# Fitting a minibinder to ribonuclease VapC

This site on ribonuclease VapC, from Archaeoglobales, sets leucines, isoleucines and aromatic rings beside charged and polar side chains, mostly along helices. A binder has to cover the greasy parts while compensating any polar groups it cuts off from water. Here a 66-residue helical minibinder was edited by a script, with each design built on the current lead and compared against it. All structures and outcomes were computed rather than measured, with each effect based on how a prediction model rated the interface.

Target sequence: MILDTSALIRILRDRDFFEELSARISESIRITSITAYELQRGALYLMLKKGRDYEWNQIAALLSEIEILPFTQRDSEISARIWAKLRENGLEINDADIMISAIAIRENEKLLTLDRDFEIIGRFLELEVEILGG

Starting binder: MRAVIRYLRSGPARAAYYLMKVLIWLVRRGRPVDEKAERLAERVRASGSDEVSEEDAEEFVAILRE

The predicted pose of the binder on its target:
Amino acid sequence: MILDTSALIRILRDRDFFEELSARISESIRITSITAYELQRGALYLMLKKGRDYEWNQIAALLSEIEILPFTQRDSEISARIWAKLRENGLEINDADIMISAIAIRENEKLLTLDRDFEIIGRFLELEVEILGG
Amino acid sequence: MRAVIRYLRSGPARAAYYLMKVLIWLVRRGRPVDEKAERLAERVRASGSDEVSEEDAEEFVAILRE
């Protein structure tokens, strides 16, 4: 299974959410390099602009141990096809969600997320999505 | 590995315990690794210490990477 950025942020901030999720999910967990970048970018912003290093240290610890799936040239092609399909239907979804979806499609892995934009992508592409409760 | 040790040792054992539980779940290596890591995390929680020892933090990382 792959966690997107929204799911992982919620796990780090909400113990009840983590306990409920972890009790029912027994499969191997992965994230993408896109999620790693989003987490590092956000934590670095807080450190440089707000003087907070708590998030940077927490994210560094997490990323040092978890499996991180790469973004490859094949994922670039899949991302472009997702983008074109969404645009053909008058839809606009941010690049990070498109790229995460591309990696999940290439890996043939279920994506766990709080973001319903992934359900929209799943209507047009062979992507298995589970929307987590909020 | 230094990132995990640094984080675990930067605050109280209760905060460290939560990250340990999250990491155990995320890194799953099979039943024996999970059991060892769970026992160590509970020992950390129960210690009553203000911080996780360097030895316990290093042991935890070693277990996760088995």

At the outset, the binder's first helix lay against the target's Tyr54 to Glu65 stretch. Its second helix ran across the surface around target Ile11, Phe18 and Leu62, and its fourth reached target Glu65.

Design 1. With Tyr18→Gln/Lys21→Val/Leu64→Tyr, predicted affinity fell sharply. Binder Tyr18 had hydrogen-bonded to the backbone of target Ile11 and rested against Leu12, Arg15 and Phe18, while binder Lys21 also leaned on that phenylalanine. The variant could not be placed reliably. Losing the tyrosine ring and the long lysine chain plausibly uncovered this patch, though no swap was tested alone.

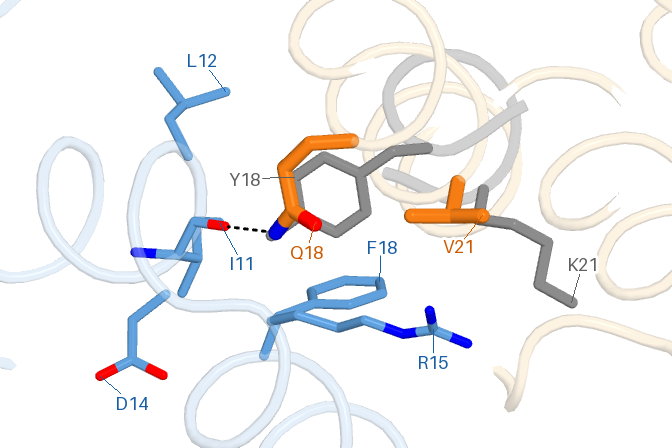
Tyr18→Gln and Lys21→Val near target Ile11, Arg15 and Phe18, with old side chains in gray, new ones in orange and target residues in blue. The close-ups each come from a single predicted structure, whose polar contacts are dashed; the text goes by what most predictions agree on, which may be fewer bonds.

Design 2. Ala3→Lys was predicted to bind more weakly. The binder's alanine had touched target Ala60, and lysine kept that contact while reaching Ser64 as well. The new charge found no acidic partner, so the extra reach may not have repaid the cost of confining a flexible, water-loving side chain.

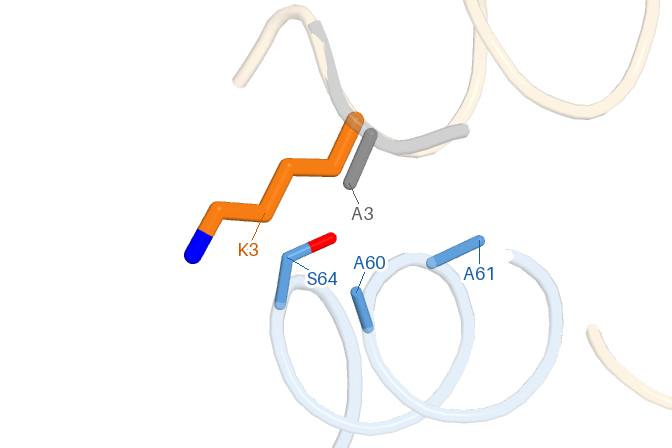
Ala3→Lys beside target Ala60, Ala61 and Ser64.

Design 3. Computed binding went down for Arg6→Phe/Leu23→Ile. The binder's new phenylalanine settled against target Asn57, which arginine had only grazed. Isoleucine met target Leu62 and Glu65 just as leucine had, and binder Leu64 moved against Glu65 too. These contacts offer no clear explanation for the drop.

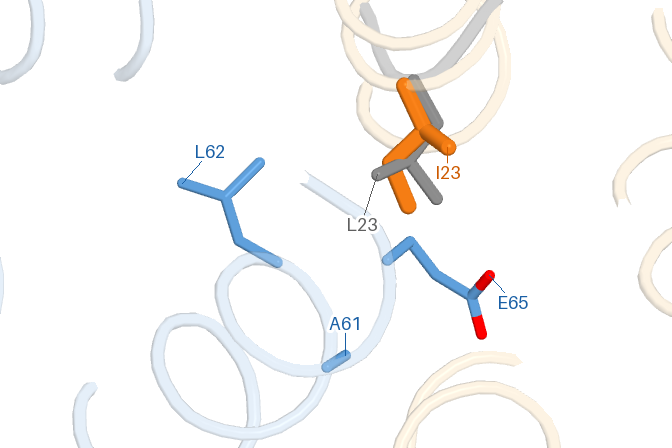
Leu23→Ile with target Ala61, Leu62 and Glu65.

Design 4. Arg6→Gln/Leu23→Glu brought a large fall in predicted affinity, and the model found no dependable arrangement for the complex. Binder Arg6 had been marginal to the interface, whereas Leu23 had sat against target Leu62 and Glu65. A carboxylate there would face both a hydrocarbon and a like charge, making the glutamate the likelier culprit.

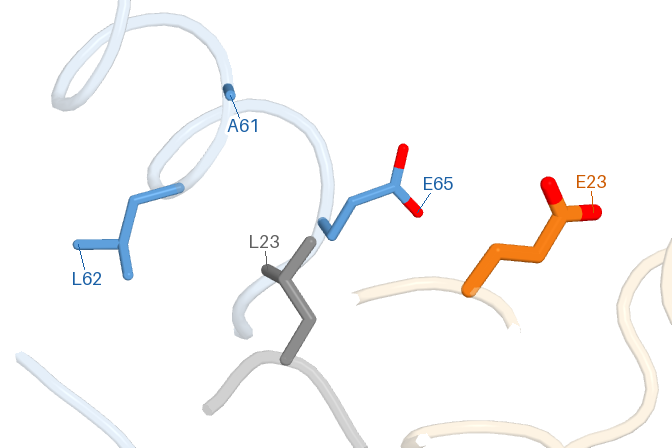
Leu23→Glu, laid onto the earlier design's pose, near target Ala61, Leu62 and Glu65.

Design 5. On its own, Arg65→Asn sent computed binding steeply down. The binder's arginine had formed a salt bridge with target Glu65, which the short, neutral asparagine hardly reached. The binder also changed position, and its Val27 lost touch with the same glutamate. The charge pair probably helped hold the helices in register.

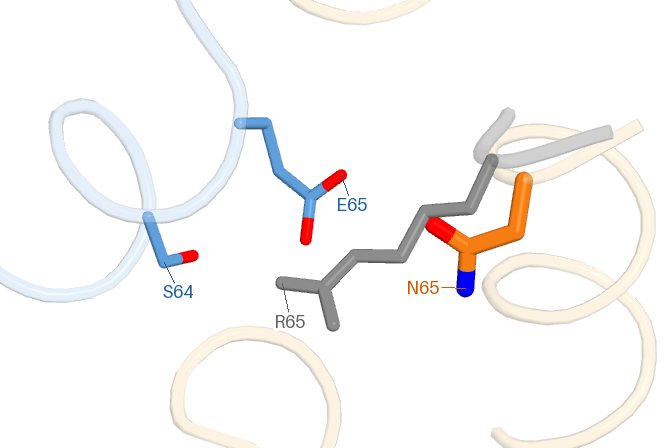
Arg65→Asn opposite target Ser64 and Glu65.

Design 6. Val4→Asn/Leu23→Asn/Trp25→Val was predicted to bind far more weakly, and its placement was uncertain. Binder Val4 and Leu23 had covered target Ala61, Leu62 and Glu65 between them. Binder Trp25 had spread over a broad patch including target Phe18, Leu21, Ile25 and Ile29. Two polar amides and a much smaller valine probably removed too much nonpolar surface, but their shares cannot be separated.

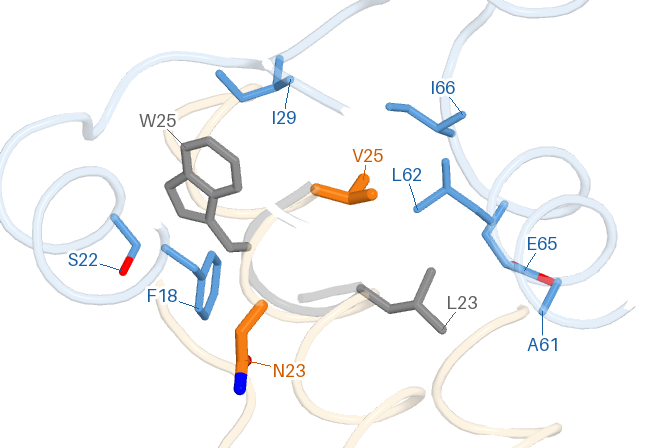
Trp25→Val and Leu23→Asn, laid onto the earlier design's pose, with target Phe18, Ile29, Leu62 and Glu65.

Design 7. Predicted affinity fell with Ala3→Ile/Arg14→Lys/Leu19→Ile. Binder Ile3 added target Ala61 to the existing Ala60 contact, and binder Tyr7 gained a hydrogen bond to target Gln58. The binder's positions 14 and 19 stayed at the fringe of the interface. The contacts do not account for the loss, although this was another enlargement of Ala3 that brought no benefit.

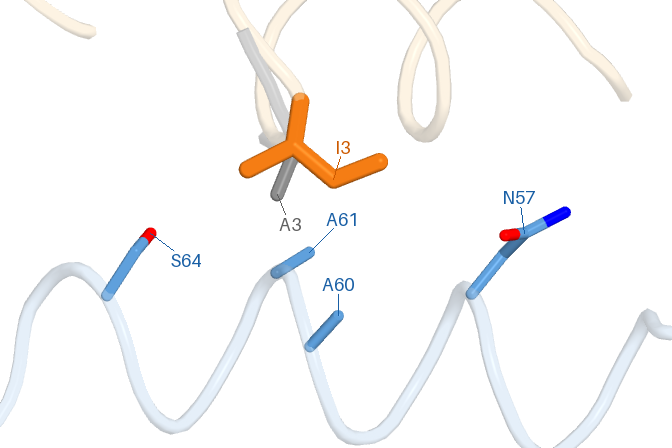
Ala3→Ile near target Asn57, Ala60, Ala61 and Ser64.

Design 8. After Leu26→Ser, computed binding went down sharply and no trustworthy complex emerged. The binder's leucine had nestled among target Ile29, Leu62 and Ile66. Serine is too small to fill that space and offers a hydroxyl to hydrocarbon neighbors. Because the swap came alone, it is good evidence that the modelled interface needed hydrophobic bulk here.

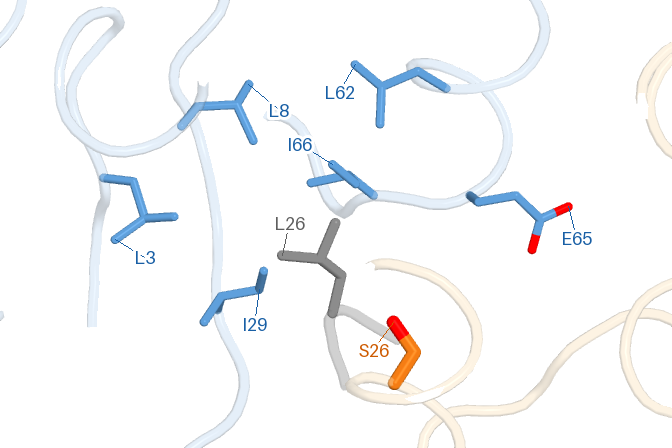
Leu26→Ser among target Leu8, Ile29, Leu62 and Ile66.

Design 9. Leu19→Phe/Trp25→Phe/Pro32→Glu was predicted to bind more tightly and became the current lead. Binder Leu19 had only brushed target Ala61, but phenylalanine lay across Gln58, Ala61 and Leu62. Binder Phe25 kept most of tryptophan's patch, giving up target Leu3, Ile11 and a hydrogen bond to the Ile25 backbone. Binder position 32 stayed clear of the target.

Elsewhere, the binder's Tyr7 and Arg28 gained hydrogen bonds to target Gln58 and the Glu27 backbone, respectively, and its Leu26 traded target Ile29 for Leu8. Better filling at position 19 is an appealing explanation, but all three swaps went forward together and none can claim the gain.

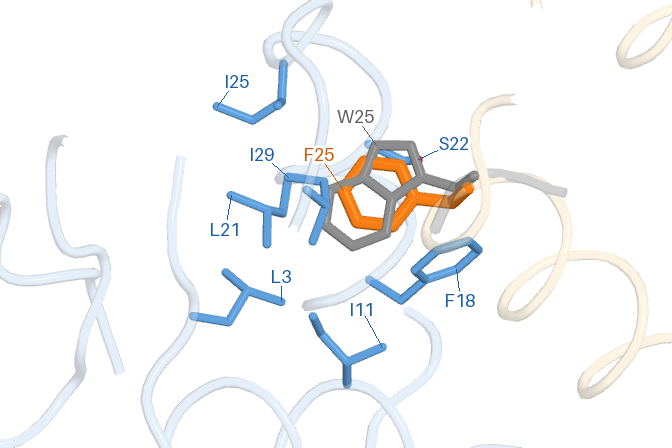
Trp25→Phe against target Phe18, Leu21, Ser22, Ile25 and Ile29.

Design 10. For Phe19→Tyr/Val22→Leu/Leu23→Phe, predicted affinity fell a long way. Binder Tyr19 hydrogen-bonded to target Tyr54 but left the Gln58, Ala61 and Leu62 surface. Binder Phe23 took up the last two of these in place of Glu65, while Leu22 kept valine's partners, target Ile11 and Phe18. Binder Tyr18 also lost a hydrogen bond to the target's Asp14 backbone. The three larger side chains may have disturbed an already close fit.

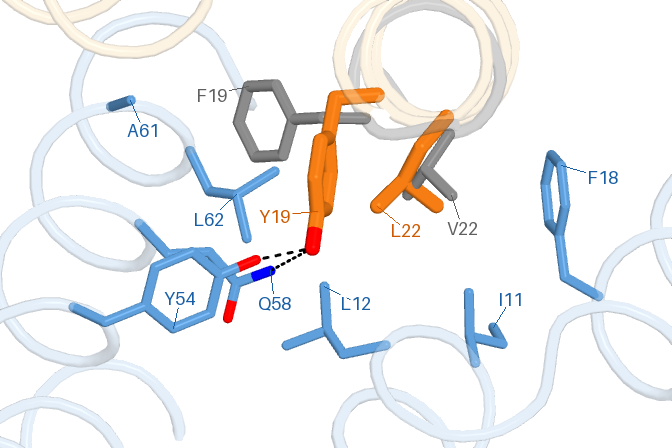
Val22→Leu and Phe19→Tyr with target Ile11, Phe18, Tyr54, Gln58 and Leu62.

Design 11. Tyr7→Asp/Phe19→Asn drove computed binding far down, leaving the binder without a credible position. Its Tyr7 had stretched along target Tyr54, Asn57, Gln58 and Ala61, and its Phe19 had covered the adjoining surface out to Leu62. Short polar side chains would struggle to replace either ring, which probably left this helix face exposed.

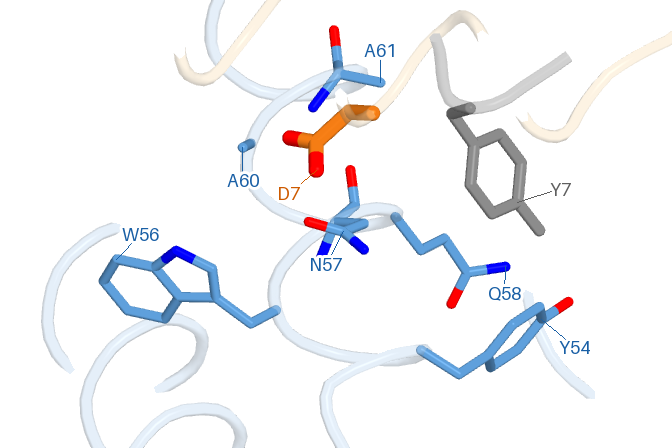
Tyr7→Asp, laid onto the earlier design's pose, near target Tyr54, Asn57, Gln58 and Ala61.

Design 12. Leu23→Lys was predicted to bind more weakly than the current lead. Leucine had rested against target Glu65, whereas lysine hydrogen-bonded to the backbone of target Ala61, Leu62 and Ser64. Binder Arg29 gained a salt bridge to Glu65, but the binder's Val4, Phe19 and Arg28 each lost a contact. The new polar bonds may not have covered the cost of stripping water from lysine and loosening the surrounding fit.

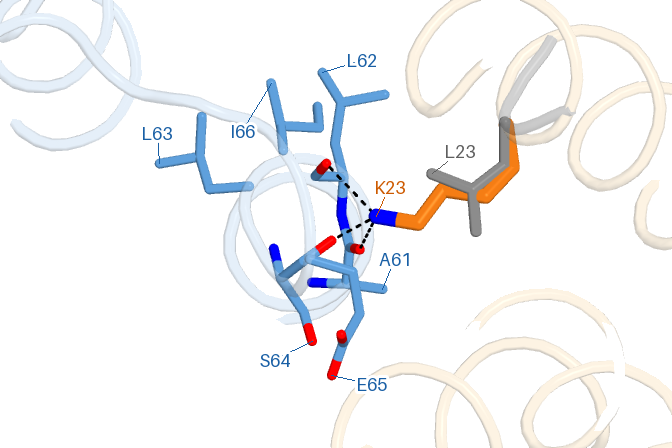
Leu23→Lys beside target Ala61, Leu62, Ser64 and Glu65.

Design 13. Val22→Ile/Leu26→Phe/Val61→His left predicted affinity about the same, so the current lead stayed. Binder Ile22 added target Leu12, Phe26 exchanged target Leu62 for Leu3 and Ile29, and His61 hydrogen-bonded to target Glu65. Meanwhile, binder Lys21 and Phe25 slipped off target Phe18 and Leu21, respectively. Gains and losses may have cancelled, and the hydrophobic patch seemed able to accommodate somewhat larger residues.

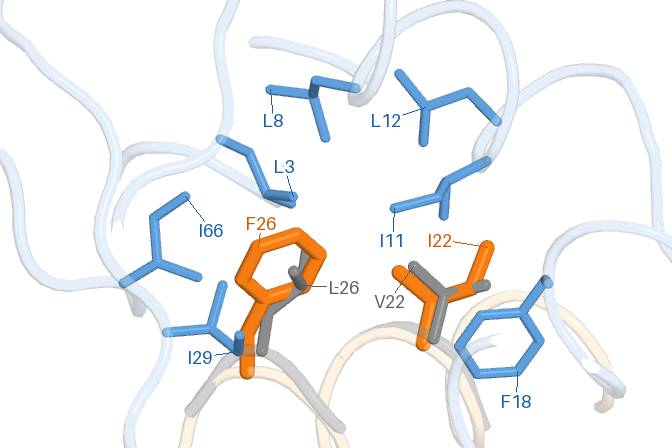
Leu26→Phe and Val22→Ile among target Leu3, Leu8, Ile11, Leu12, Phe18 and Ile29.

Design 14. With Gly11→Val, computed binding went up, and the swap was carried forward. The glycine, in the loop between the binder's first two helices, had made no lasting contact. Valine reached target Tyr54, probably supplying a nonpolar partner for its ring. It may also have stiffened the loop.

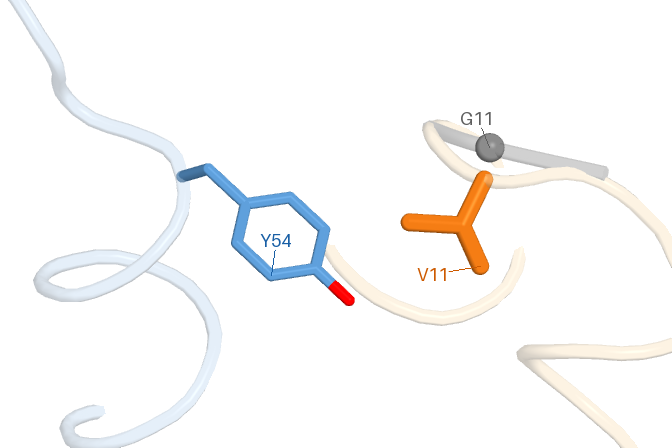
Gly11→Val next to target Tyr54.

Design 15. Tyr7→Phe made no appreciable difference to predicted affinity, and the current lead kept its tyrosine. Removing the hydroxyl cost the hydrogen bonds to target Tyr54 and Gln58, yet the ring still lay against both, along with Asn57 and Ala61. This suggests that the ring did most of the work, with the hydrogen bonds roughly replacing ones that water would otherwise make.

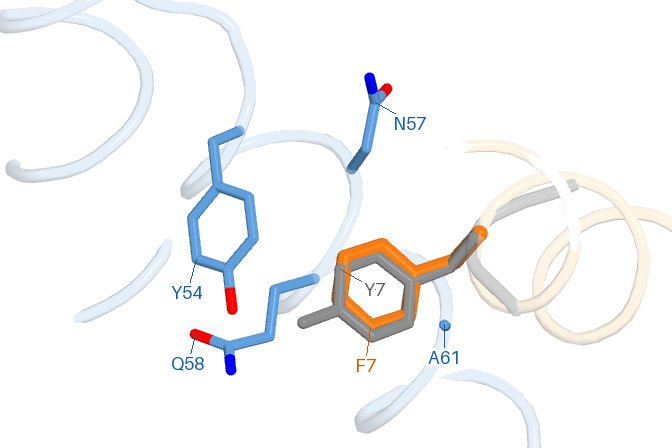
Tyr7→Phe against target Tyr54, Asn57, Gln58 and Ala61.

Design 16. Val4→Arg/Phe25→Trp/Arg65→Ala was predicted to bind much more weakly. Binder Ala65 lost the salt bridge to target Glu65, although Arg4 formed its own and hydrogen-bonded to target Ser64. Binder Trp25 regained target Ile11, while Leu26 left target Leu8 and Leu62 for Ile29. The result echoed design 5 and hinted that a bridge from elsewhere could not stand in for Arg65, though the other swaps may have contributed.

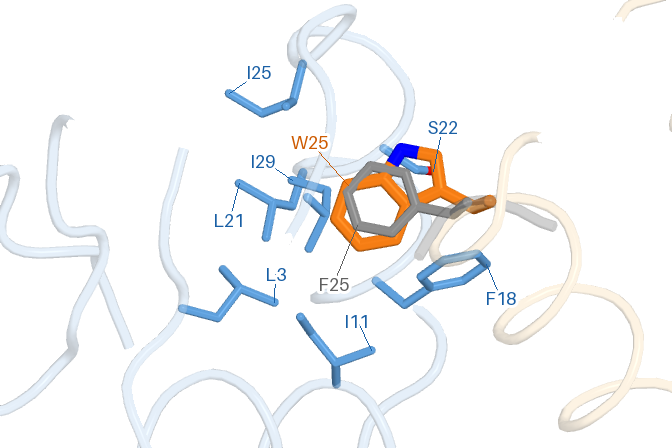
Phe25→Trp with target Ile11, Phe18, Leu21, Ile25 and Ile29.

Design 17. Predicted affinity fell heavily with Tyr7→Thr/Leu23→Trp. Threonine hydrogen-bonded to the backbone of target Asn57 but replaced none of the ring's broad contact. Binder Trp23 occupied target Ala61 and Leu62, which binder Phe19 abandoned as it moved toward Tyr54. As in design 10, an aromatic residue at position 23 seemed to compete for position 19's space, though the missing ring could also explain the loss.

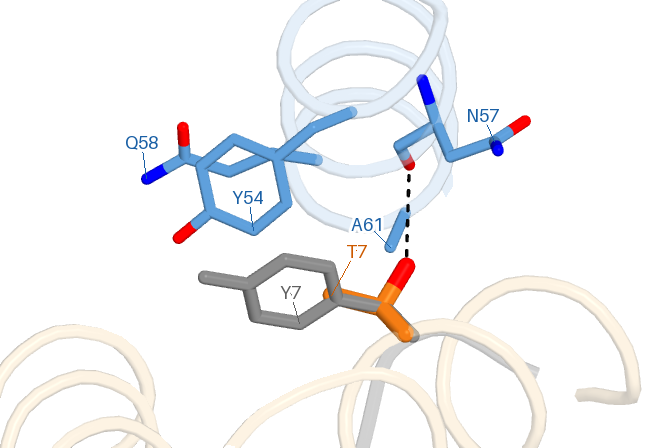
Tyr7→Thr beside target Tyr54, Asn57, Gln58 and Ala61.

Design 18. Ile5→Val/Ala15→Glu raised predicted affinity and became the current lead. Binder position 5 had no sustained contact before or after. Ala15 had also been out of reach, but glutamate lay against target Tyr54 and hydrogen-bonded to it. A carboxylate is a natural partner for a tyrosine hydroxyl, so this swap is the likelier contributor, although it was not isolated.

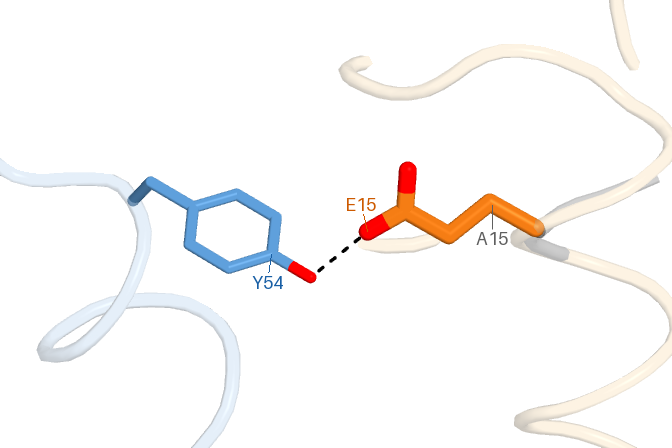
Ala15→Glu next to target Tyr54.

Design 18 was the best overall, predicted to bind far more tightly than the start and with a confidently modelled interface. It carried Ile5→Val/Gly11→Val/Ala15→Glu/Leu19→Phe/Trp25→Phe/Pro32→Glu.

Final binder: MRAVVRYLRSVPAREAYYFMKVLIFLVRRGREVDEKAERLAERVRASGSDEVSEEDAEEFVAILRE

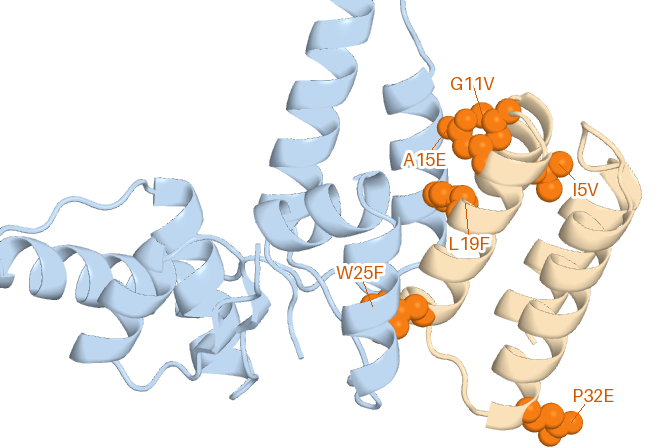
The whole final complex, with the target in pale blue, the binder in pale orange and side chains that differ from the start as orange spheres.

The predictions favor a binder that covers this target's hydrophobic surface closely. That means a large nonpolar residue at binder position 26 against target Leu8, Leu62 and Ile66, and an aromatic at position 25 over target Phe18, Leu21, Ile25 and Ile29. Binder Tyr18, Lys21 and Val22 complete the cover around target Phe18, though none was tested alone.

Along the target helix running from Tyr54 to Glu65, the predictions favor tyrosine or phenylalanine at binder position 7, phenylalanine at 19, leucine at 23 and a small residue at 3. Target Tyr54 appears to reward further contact, from binder Val11 and probably Glu15, and target Glu65 is best paired with binder Arg65.

The changes to avoid are small or polar replacements for the interface rings and leucines, charge or extra bulk at binder position 23, and removal of Arg65. In these models, new hydrogen bonds did not rescue designs that gave up close nonpolar contact.